Substitutions in a minibinder against an AcrR family regulator

The target was an AcrR family transcriptional regulator from the Terrabacteria group.

Target sequence: MTDRPAPAVEAPDESARSTRLPREERRRQLLGCARAVFAAEGYAGASMDQIAERAEVSKPVLYQHFPGKHELFLELLDAEVADLQERLGAAMDARRGRDNRERVRATVAAFFEYMGAPERTHRLVFDSGADQDPEVRSRSEAVHRLLSSEITRTISADTSVGEAEAEVLSRGLVGLLLGAARHWADRLDVQARPPAAEMARTVDALVWRGLATLPTDEDAL

Starting binder sequence: SARAERLWNALSDLEREGMVYAYQHFKARIAQGADPQSPDFAEARSLLADFSDEDMDRYARQL

Co-folded model of the target and the binder:
């Protein structure tokens, strides 16, 4: 006795059934379509027309979920930043109780894995073309601060340089990490480039050799 | 206008909600000091091009 209850309260006509999705499922579909368009076109190059066309809805239906392109982009950016912060945090937590070098190494590895994802959604965070917008910049800065704080902690624990100098050096090293990762992810042929883990090891080694030249408490005996 | 009424009447209920949401958001942003000519609003201006503020205010009250 598994005959279904009658179809919807009134059996919807075939055209209504074929074009309708529950509101939350539609919203997720729109977010997925928007993510692909922004990753491909950047913020300025993306249009609500492109997103609506990709999702096979009218533009007013898209606006029923999102009141403008900026708000849609910020929602996607928030989700992307949260995902990256979770990945970096998990790498750091898996190394809890290990020395600072191991945590930095794990963080760099997780970062390269993120940057290597085939959907290239890292471009929403680092290459949107909208970084002059304070709301966009504050969100990408949160990722920069997470990365630099781990390096600052390592410099402060392993060397005798002052706090202000450690902050400057860590920001410079995040710049190095990001520059290398963006070139590796965006400019090299996927089939010819080093795997993410290998690239991360090489970049981490470069950073560590630079850090090893800084004075330590042992040097100050 | 007769053109605005014809266009509005052709929209589904969901599309009408979307038009009003975009309009009210655009006006709220301008009231908060945003530049109405910002590129961020180009698509909102295009969406709303056939409707005056008086039209949209009236339609919003009907929803």
């Amino acid at each position: 006795m598994t005959d279904r209850p009658a179809p919807a309260v009134e059996a919807p006509d075939e055209s209504a059934r074929s074009t309708r999705l529950p509101r939350e499922e539609r919203r997720r579909q729109l977010l997925g379509c928007a993510r692909a368009v922004f990753a491909a076109e950047g913020y300025a190059g993306a249009s609500m027309d492109q997103i609506a066309e990709r999702a096979e809805v009218s533009k007013p239906v898209l606006y029923q979920h999102f009141p403008g392109k900026h708000e849609l982009f910020l929602e996607l950016l928030d989700a992307e930043v949260a995902d990256l912060q979770e990945r970096l945090g998990a790498a750091m937590d898996a190394r809890r109780g290990r020395d600072n070098r191991e945590r930095v190494r794990a963080t760099v590895a997780a970062f390269f894995e993120y940057m290597g994802a085939p959907e290239r959604t890292h471009r929403l965070v680092f290459d949107s073309g909208a970084d002059q917008d304070p709301e966009v910049r504050s969100r990408s800065e949160a990722v920069h601060r997470l990365l630099s704080s781990e390096i600052t902690r390592t410099i402060s624990a392993d060397t005798s340089v002052g706090e202000a100098e450690a902050e400057v050096l860590s920001r410079g090293l995040v710049g190095l990490l990001l520059g290398a990762a963006r070139h590796w992810a965006d400019r090299l042929d996927v089939q010819a480039r080093p795997p993410a883990a290998e690239m991360a090891r090489t970049v981490d080694a470069l950073v560590w050799r630079g850090l090893a030249t800084l004075p330590t408490d042992e040097d100050a005996l | 206008s007769a053109r605005a009424e014809r266009l509005w009447n052709a929209l589904s209920d969901l599309e009408r909600e979307g038009m009003v949401y975009a309009y009210q958001h655009f006006k709220a942003r301008i009231a908060q000091g945003a530049d109405p000519q910002s590129p961020d609003f180009a698509e909102a201006r295009s969406l709303l091009a056939d409707f005056s503020d008086e039209d949209m205010d009236r339609y919003a009250r009907q929803l």

All structures and binding outcomes here were computed, and none was checked by experiment.

The first candidate was L14Q, in the binder's second helix, where Leu14 lay against the target's Val61 and Gln64. Predicted affinity rose relative to the starting design. Gln14 kept that packing and added a hydrogen bond to Gln64, which may have helped in this background. This candidate became the parent sequence.

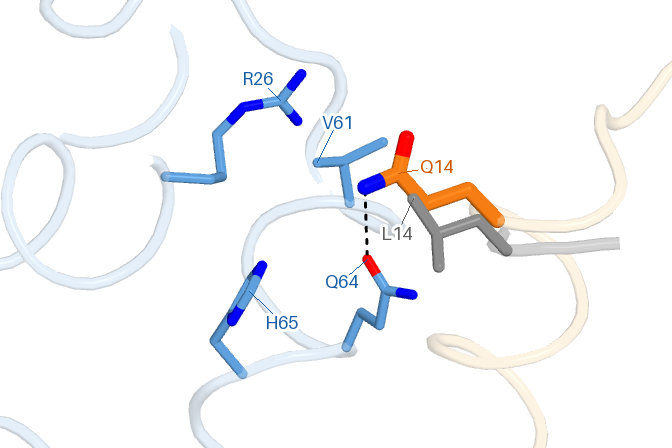
L14Q beside target Arg26, Val61, Gln64 and His65, with the old side chain in gray, the new one in orange and target residues in blue. Throughout, dashed lines are the polar contacts of just the one model drawn; the text counts only contacts that most of the models share.

Farther along that helix, R29K replaced an arginine that formed a salt bridge with the target's Glu71. The modelled interaction benefited. Lys29 retained the positive charge but only grazed Glu71 in this model, so the contacts did not explain the gain. R29K joined L14Q in the parent sequence.

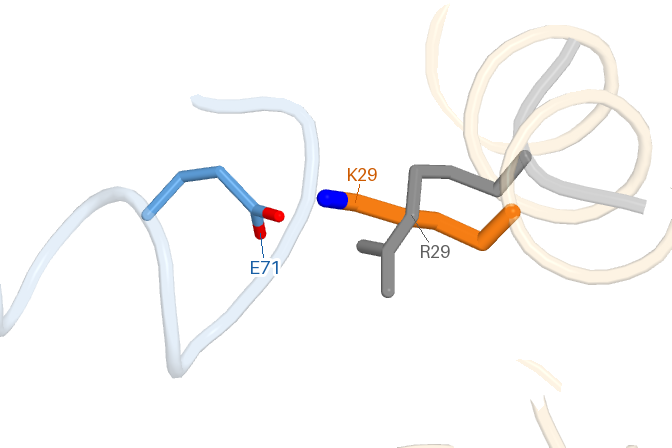
R29K with the target's Glu71.

G18P changed a second-helix glycine that just brushed target Pro60, Tyr63 and Gln64. Predicted binding went down sharply, and the binder could no longer be placed reliably. Proline lacks the amide hydrogen a helix needs, and its ring may also have crowded the target. Gly18 was kept.

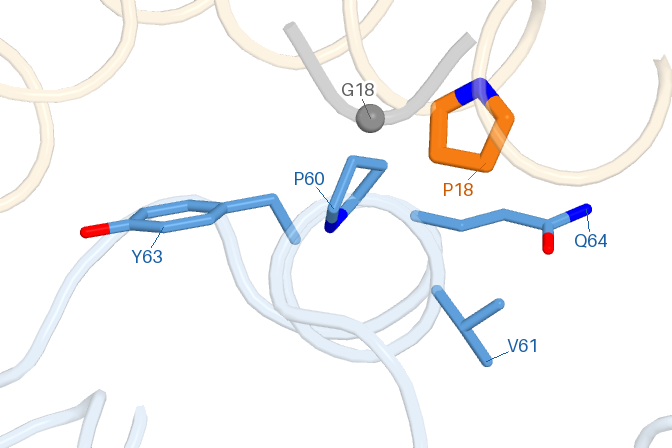
G18P near target Pro60, Val61, Tyr63 and Gln64.

In the binder's third helix, E43V replaced a glutamate that rested against target Ser47 and Met48 and hydrogen-bonded to the Met48 backbone. Computed affinity fell far below that of the parent sequence, and no dependable complex emerged. Valine's side chain cannot accept a hydrogen bond, and its beta branching suits helices poorly; either could have contributed. The substitution was dropped.

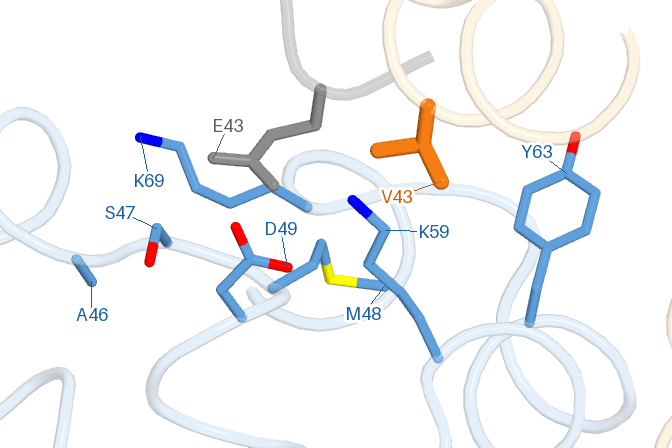
E43V with target residues including Ser47, Met48 and Lys59.

D40V altered the same helix at Asp40, which had hydrogen-bonded to target Tyr43 in the starting design but had no persistent partner in the parent sequence. The predicted interaction suffered, and Asp40 stayed. Val40 did reach the target's His70, but that contact apparently did not make up for losing the aspartate.

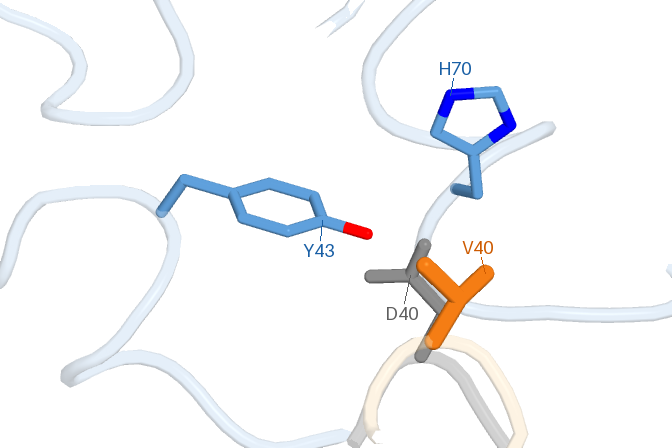
D40V with target Tyr43 and His70.

E15A shortened a second-helix glutamate that hydrogen-bonded to target Ser58 and leaned on Pro60. Modelled binding dropped steeply. Ala15 still touched Pro60, and the binder's Glu43 gained a salt bridge to target Lys59, but the Ser58 bond was gone. Losing that bond, along with the charge and most of the side chain, probably explained the cost. Glu15 was retained.

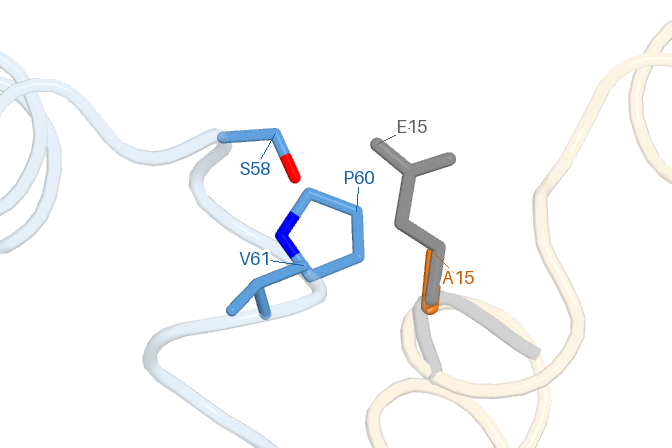
E15A beside target Ser58, Pro60 and Val61.

D40T put threonine in place of the binder's Asp40, which had no settled contact with the target. Predicted affinity fell, leaving the parent sequence unchanged. Thr40 found no regular partner either, so the contacts offered no explanation.

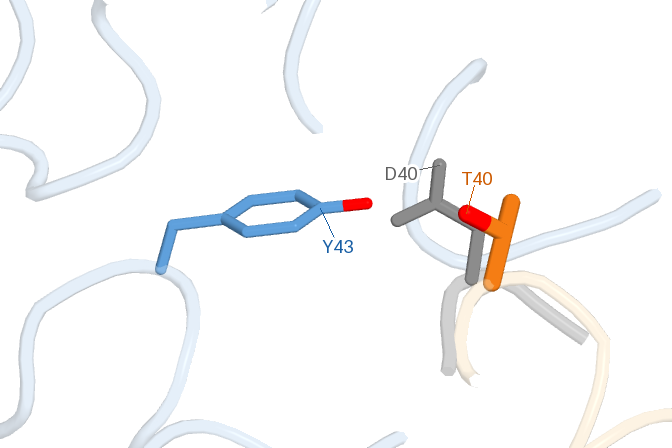
D40T with the target's Tyr43.

H25M replaced a second-helix histidine that sat against target Pro67 and Glu71 and hydrogen-bonded to the latter. The computed interaction suffered badly, with no trustworthy bound arrangement to inspect. Methionine offers neither a flat ring nor a side-chain hydrogen-bond donor, and the site probably depended on at least one of these. His25 stayed.

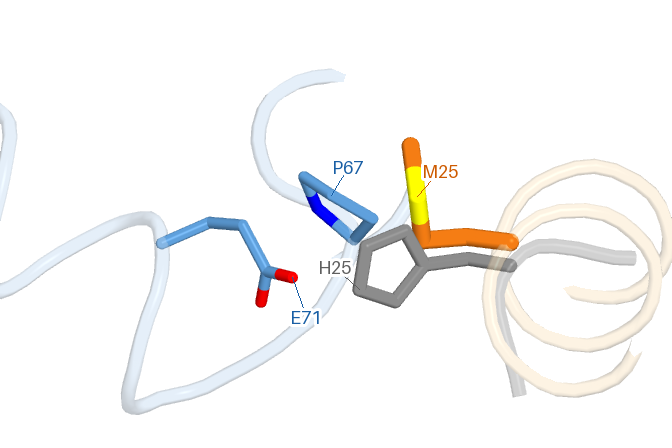
H25M beside target Pro67 and Glu71.

D40S exchanged the binder's Asp40, still without a lasting target contact, for a small polar residue. Predicted binding went down, and the candidate was set aside. Ser40 also made no consistent contact. Because serine is unbranched, branching alone could not account for the losses at this position; removal of the negative charge was a more plausible common cause.

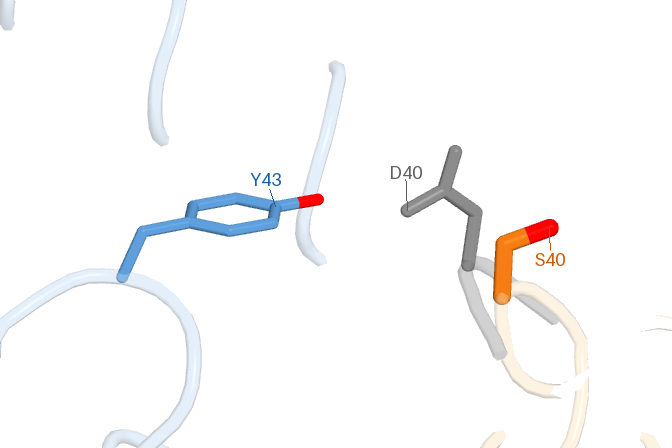
D40S with the target's Tyr43.

E43I replaced the binder glutamate that touched target Ser47 and Met48 and bonded to the Met48 backbone. Expected affinity fell a long way, and the parent sequence stood. The model gave no reliable placement. As with valine, a nonpolar, beta-branched side chain seemed a poor match for a backbone site that favored a hydrogen-bond acceptor.

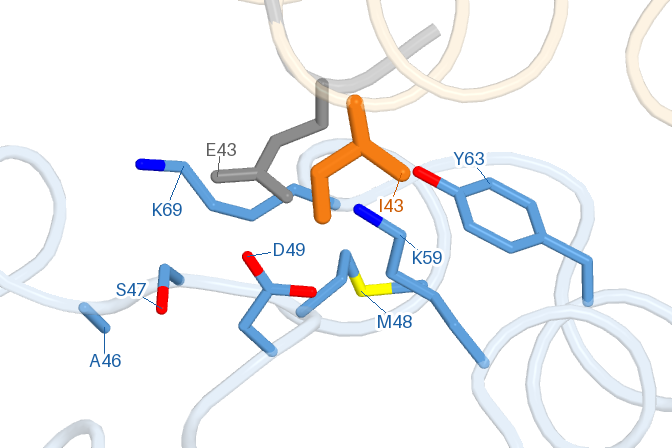
E43I laid onto the parent sequence's pose, near target Ser47, Met48 and Lys59.

M19I changed a second-helix methionine resting on the target's Pro60. The predicted interaction was essentially unaffected. Ile19 made the same contact, suggesting that another aliphatic side chain of similar size could cover the proline ring. The parent sequence kept Met19.

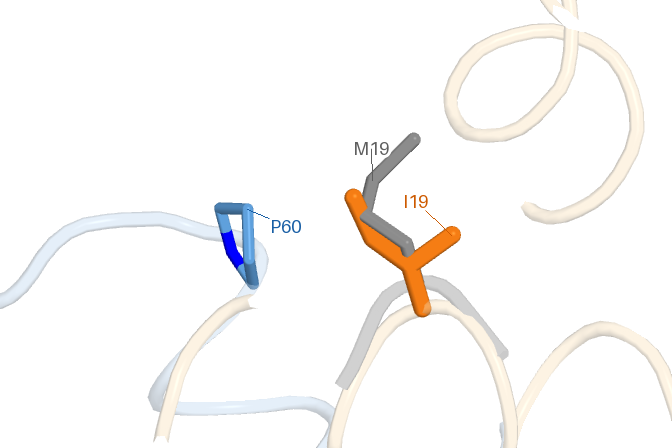
M19I beside the target's Pro60.

L47F enlarged a third-helix leucine nestled among target Lys59, Pro60 and Tyr63. Computed binding went down a great deal. Phe47 touched the same residues, so no lost contact explained the result, though its larger, rigid ring may have fitted the space poorly. Leu47 was retained.

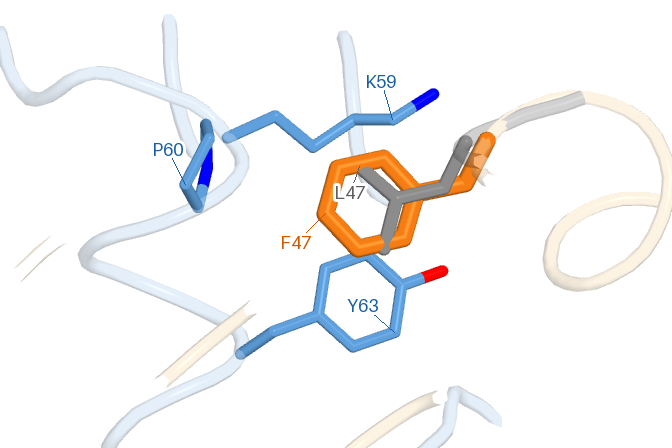
L47F among target Lys59, Pro60 and Tyr63.

E15Q neutralized the binder glutamate that bonded to target Ser58 and lay against Pro60. Modelled affinity fell, and the substitution was not kept. Gln15 preserved both contacts, and the binder's Asp40 regained its hydrogen bond to target Tyr43. The loss therefore pointed to the charge, perhaps because a carboxylate accepts a stronger hydrogen bond than an amide does.

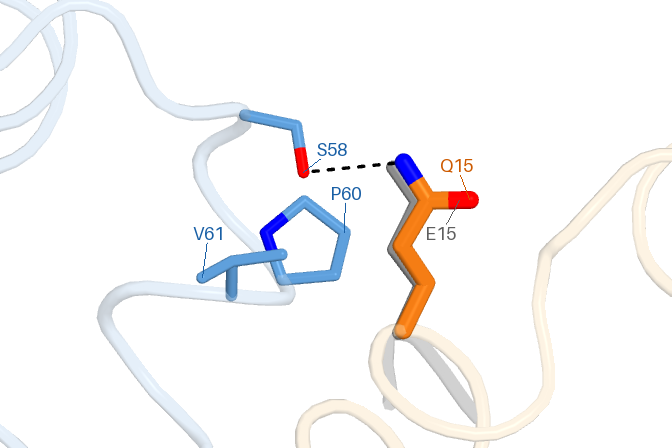
E15Q beside target Ser58, Pro60 and Val61.

E43D took a methylene out of the binder's Glu43, which contacted target Ser47 and Met48, including the Met48 backbone. The predicted interaction benefited. Asp43 preserved the packing and the Met48 hydrogen bond, and also engaged target Lys59 through packing, a salt bridge and a backbone hydrogen bond. Nearby, the binder's Asp40 settled against target Tyr43 and hydrogen-bonded to it, while the backbone of binder Ala44 bonded to target Tyr63. The shorter acid probably let the third helix seat more snugly, outweighing its proximity to the target's negatively charged Asp49. E43D entered the parent sequence.

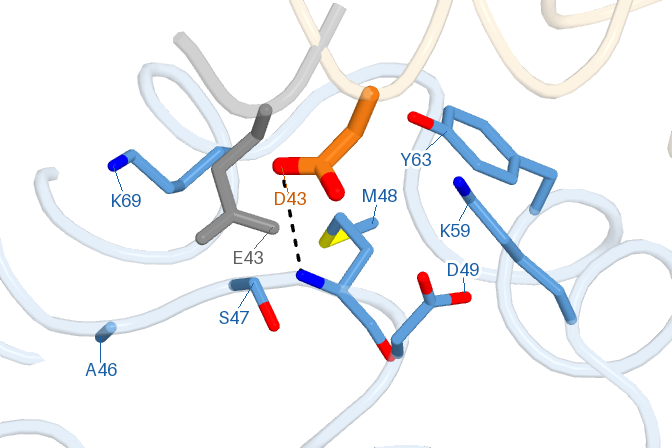
E43D with target residues including Ser47, Met48, Asp49, Lys59 and Tyr63.

Q14L restored leucine in place of the binder's Gln14, which by then hydrogen-bonded to target Arg26 and Gln64 and rested against Val61 and Gln64. Predicted binding stayed about where it was. Leu14 kept the packing without the hydrogen bonds, so glutamine's earlier advantage seemed to depend on the rest of the sequence. Gln14 remained.

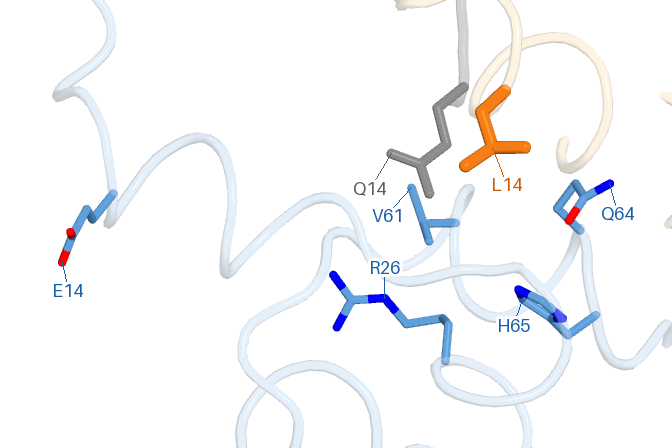
Q14L near target Arg26, Val61, Gln64 and His65.

L11M changed a binder loop residue with no sustained target contact. Computed affinity stayed roughly level. Met11 likewise found no partner, and although the binder's Gln14 lost its packing against target Val61, that apparently mattered little. The substitution was not carried forward.

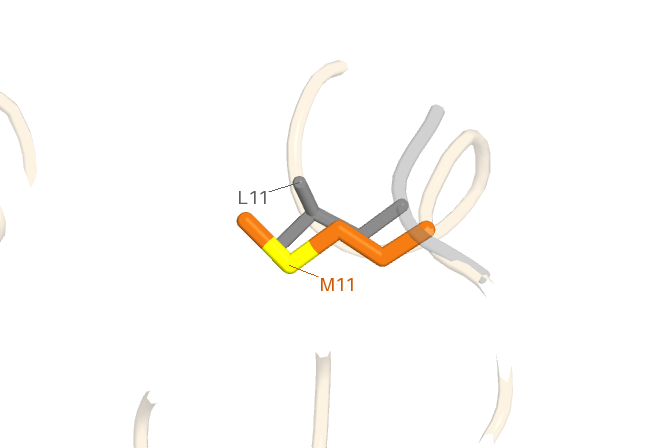
L11M, with no target residue near enough to be drawn.

M19W put tryptophan where the binder's Met19 covered target Pro60. The modelled interaction suffered heavily, and Met19 stayed. Trp19 still touched Pro60, but the binder's Asp43 lost its packing against target Lys59. Since isoleucine had been tolerated, bulk was the likely problem, with the indole perhaps disturbing how the neighboring helix sat.

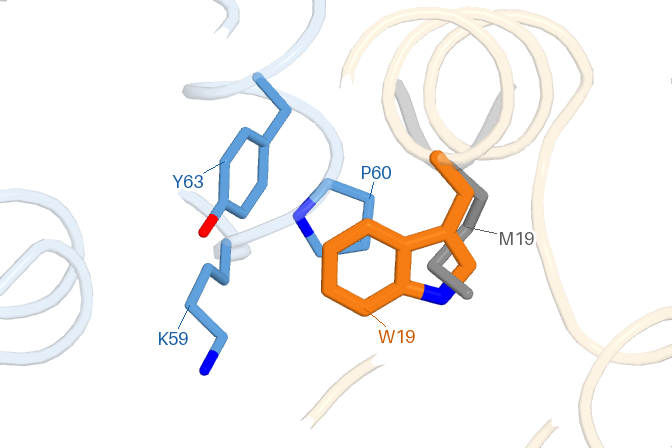
M19W near target Lys59, Pro60 and Tyr63.

E15M swapped the binder's Glu15, the partner of target Ser58 and Pro60, for a nonpolar residue of similar length. Predicted binding went down, and the glutamate was kept. Met15 held on to Pro60 but lacked the Ser58 bond. Methionine and glutamine had each cost less than alanine, suggesting that both length and charge counted here.

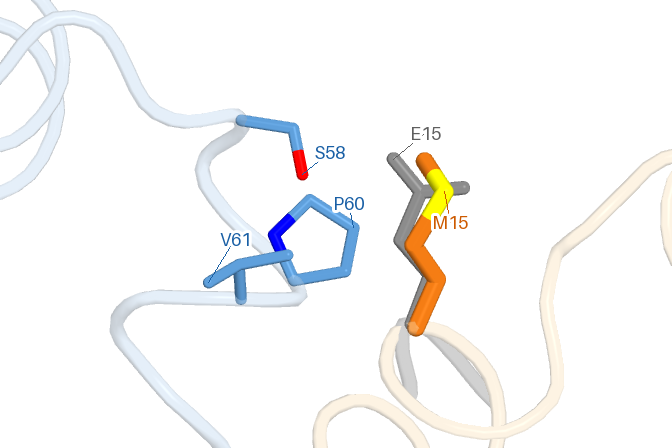
E15M beside target Ser58, Pro60 and Val61.

The best design overall was L14Q+R29K+E43D, which was predicted to bind far better than the starting design. Its interface was modelled with confidence, and in that model the binder's Lys29 did form a salt bridge with target Glu71.

Final binder sequence: SARAERLWNALSDQEREGMVYAYQHFKAKIAQGADPQSPDFADARSLLADFSDEDMDRYARQL

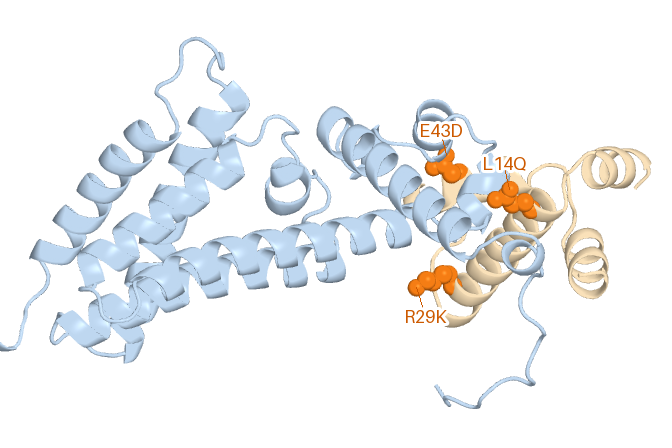
The whole final complex, with the target in pale blue, the binder in pale orange and the side chains of L14Q+R29K+E43D as orange spheres.

The predictions favored a binder whose second and third helices covered the target's surface around Pro60 and Tyr63 with moderately sized side chains: methionine or isoleucine at binder position 19, leucine at 47, and the small Gly18 and Ala22 alongside. Around that patch they favored specific polar groups. Aspartate at binder position 43 met the target's Met48 backbone and Lys59, glutamate at 15 met target Ser58, and histidine at 25 and lysine at 29 met target Glu71. Aspartate at 40, near target Tyr43, did better than every neutral replacement tried, while position 14 ultimately accepted either glutamine or leucine. The binder's Glu17 and Tyr21 contacted target Gln64 but, like Ala22, were never varied.

The changes to avoid in the binder, by these predictions, were proline at 18, large aromatic rings at 19 or 47, branched nonpolar residues at 43, methionine at 25, and loss of the acid at 15 or 40.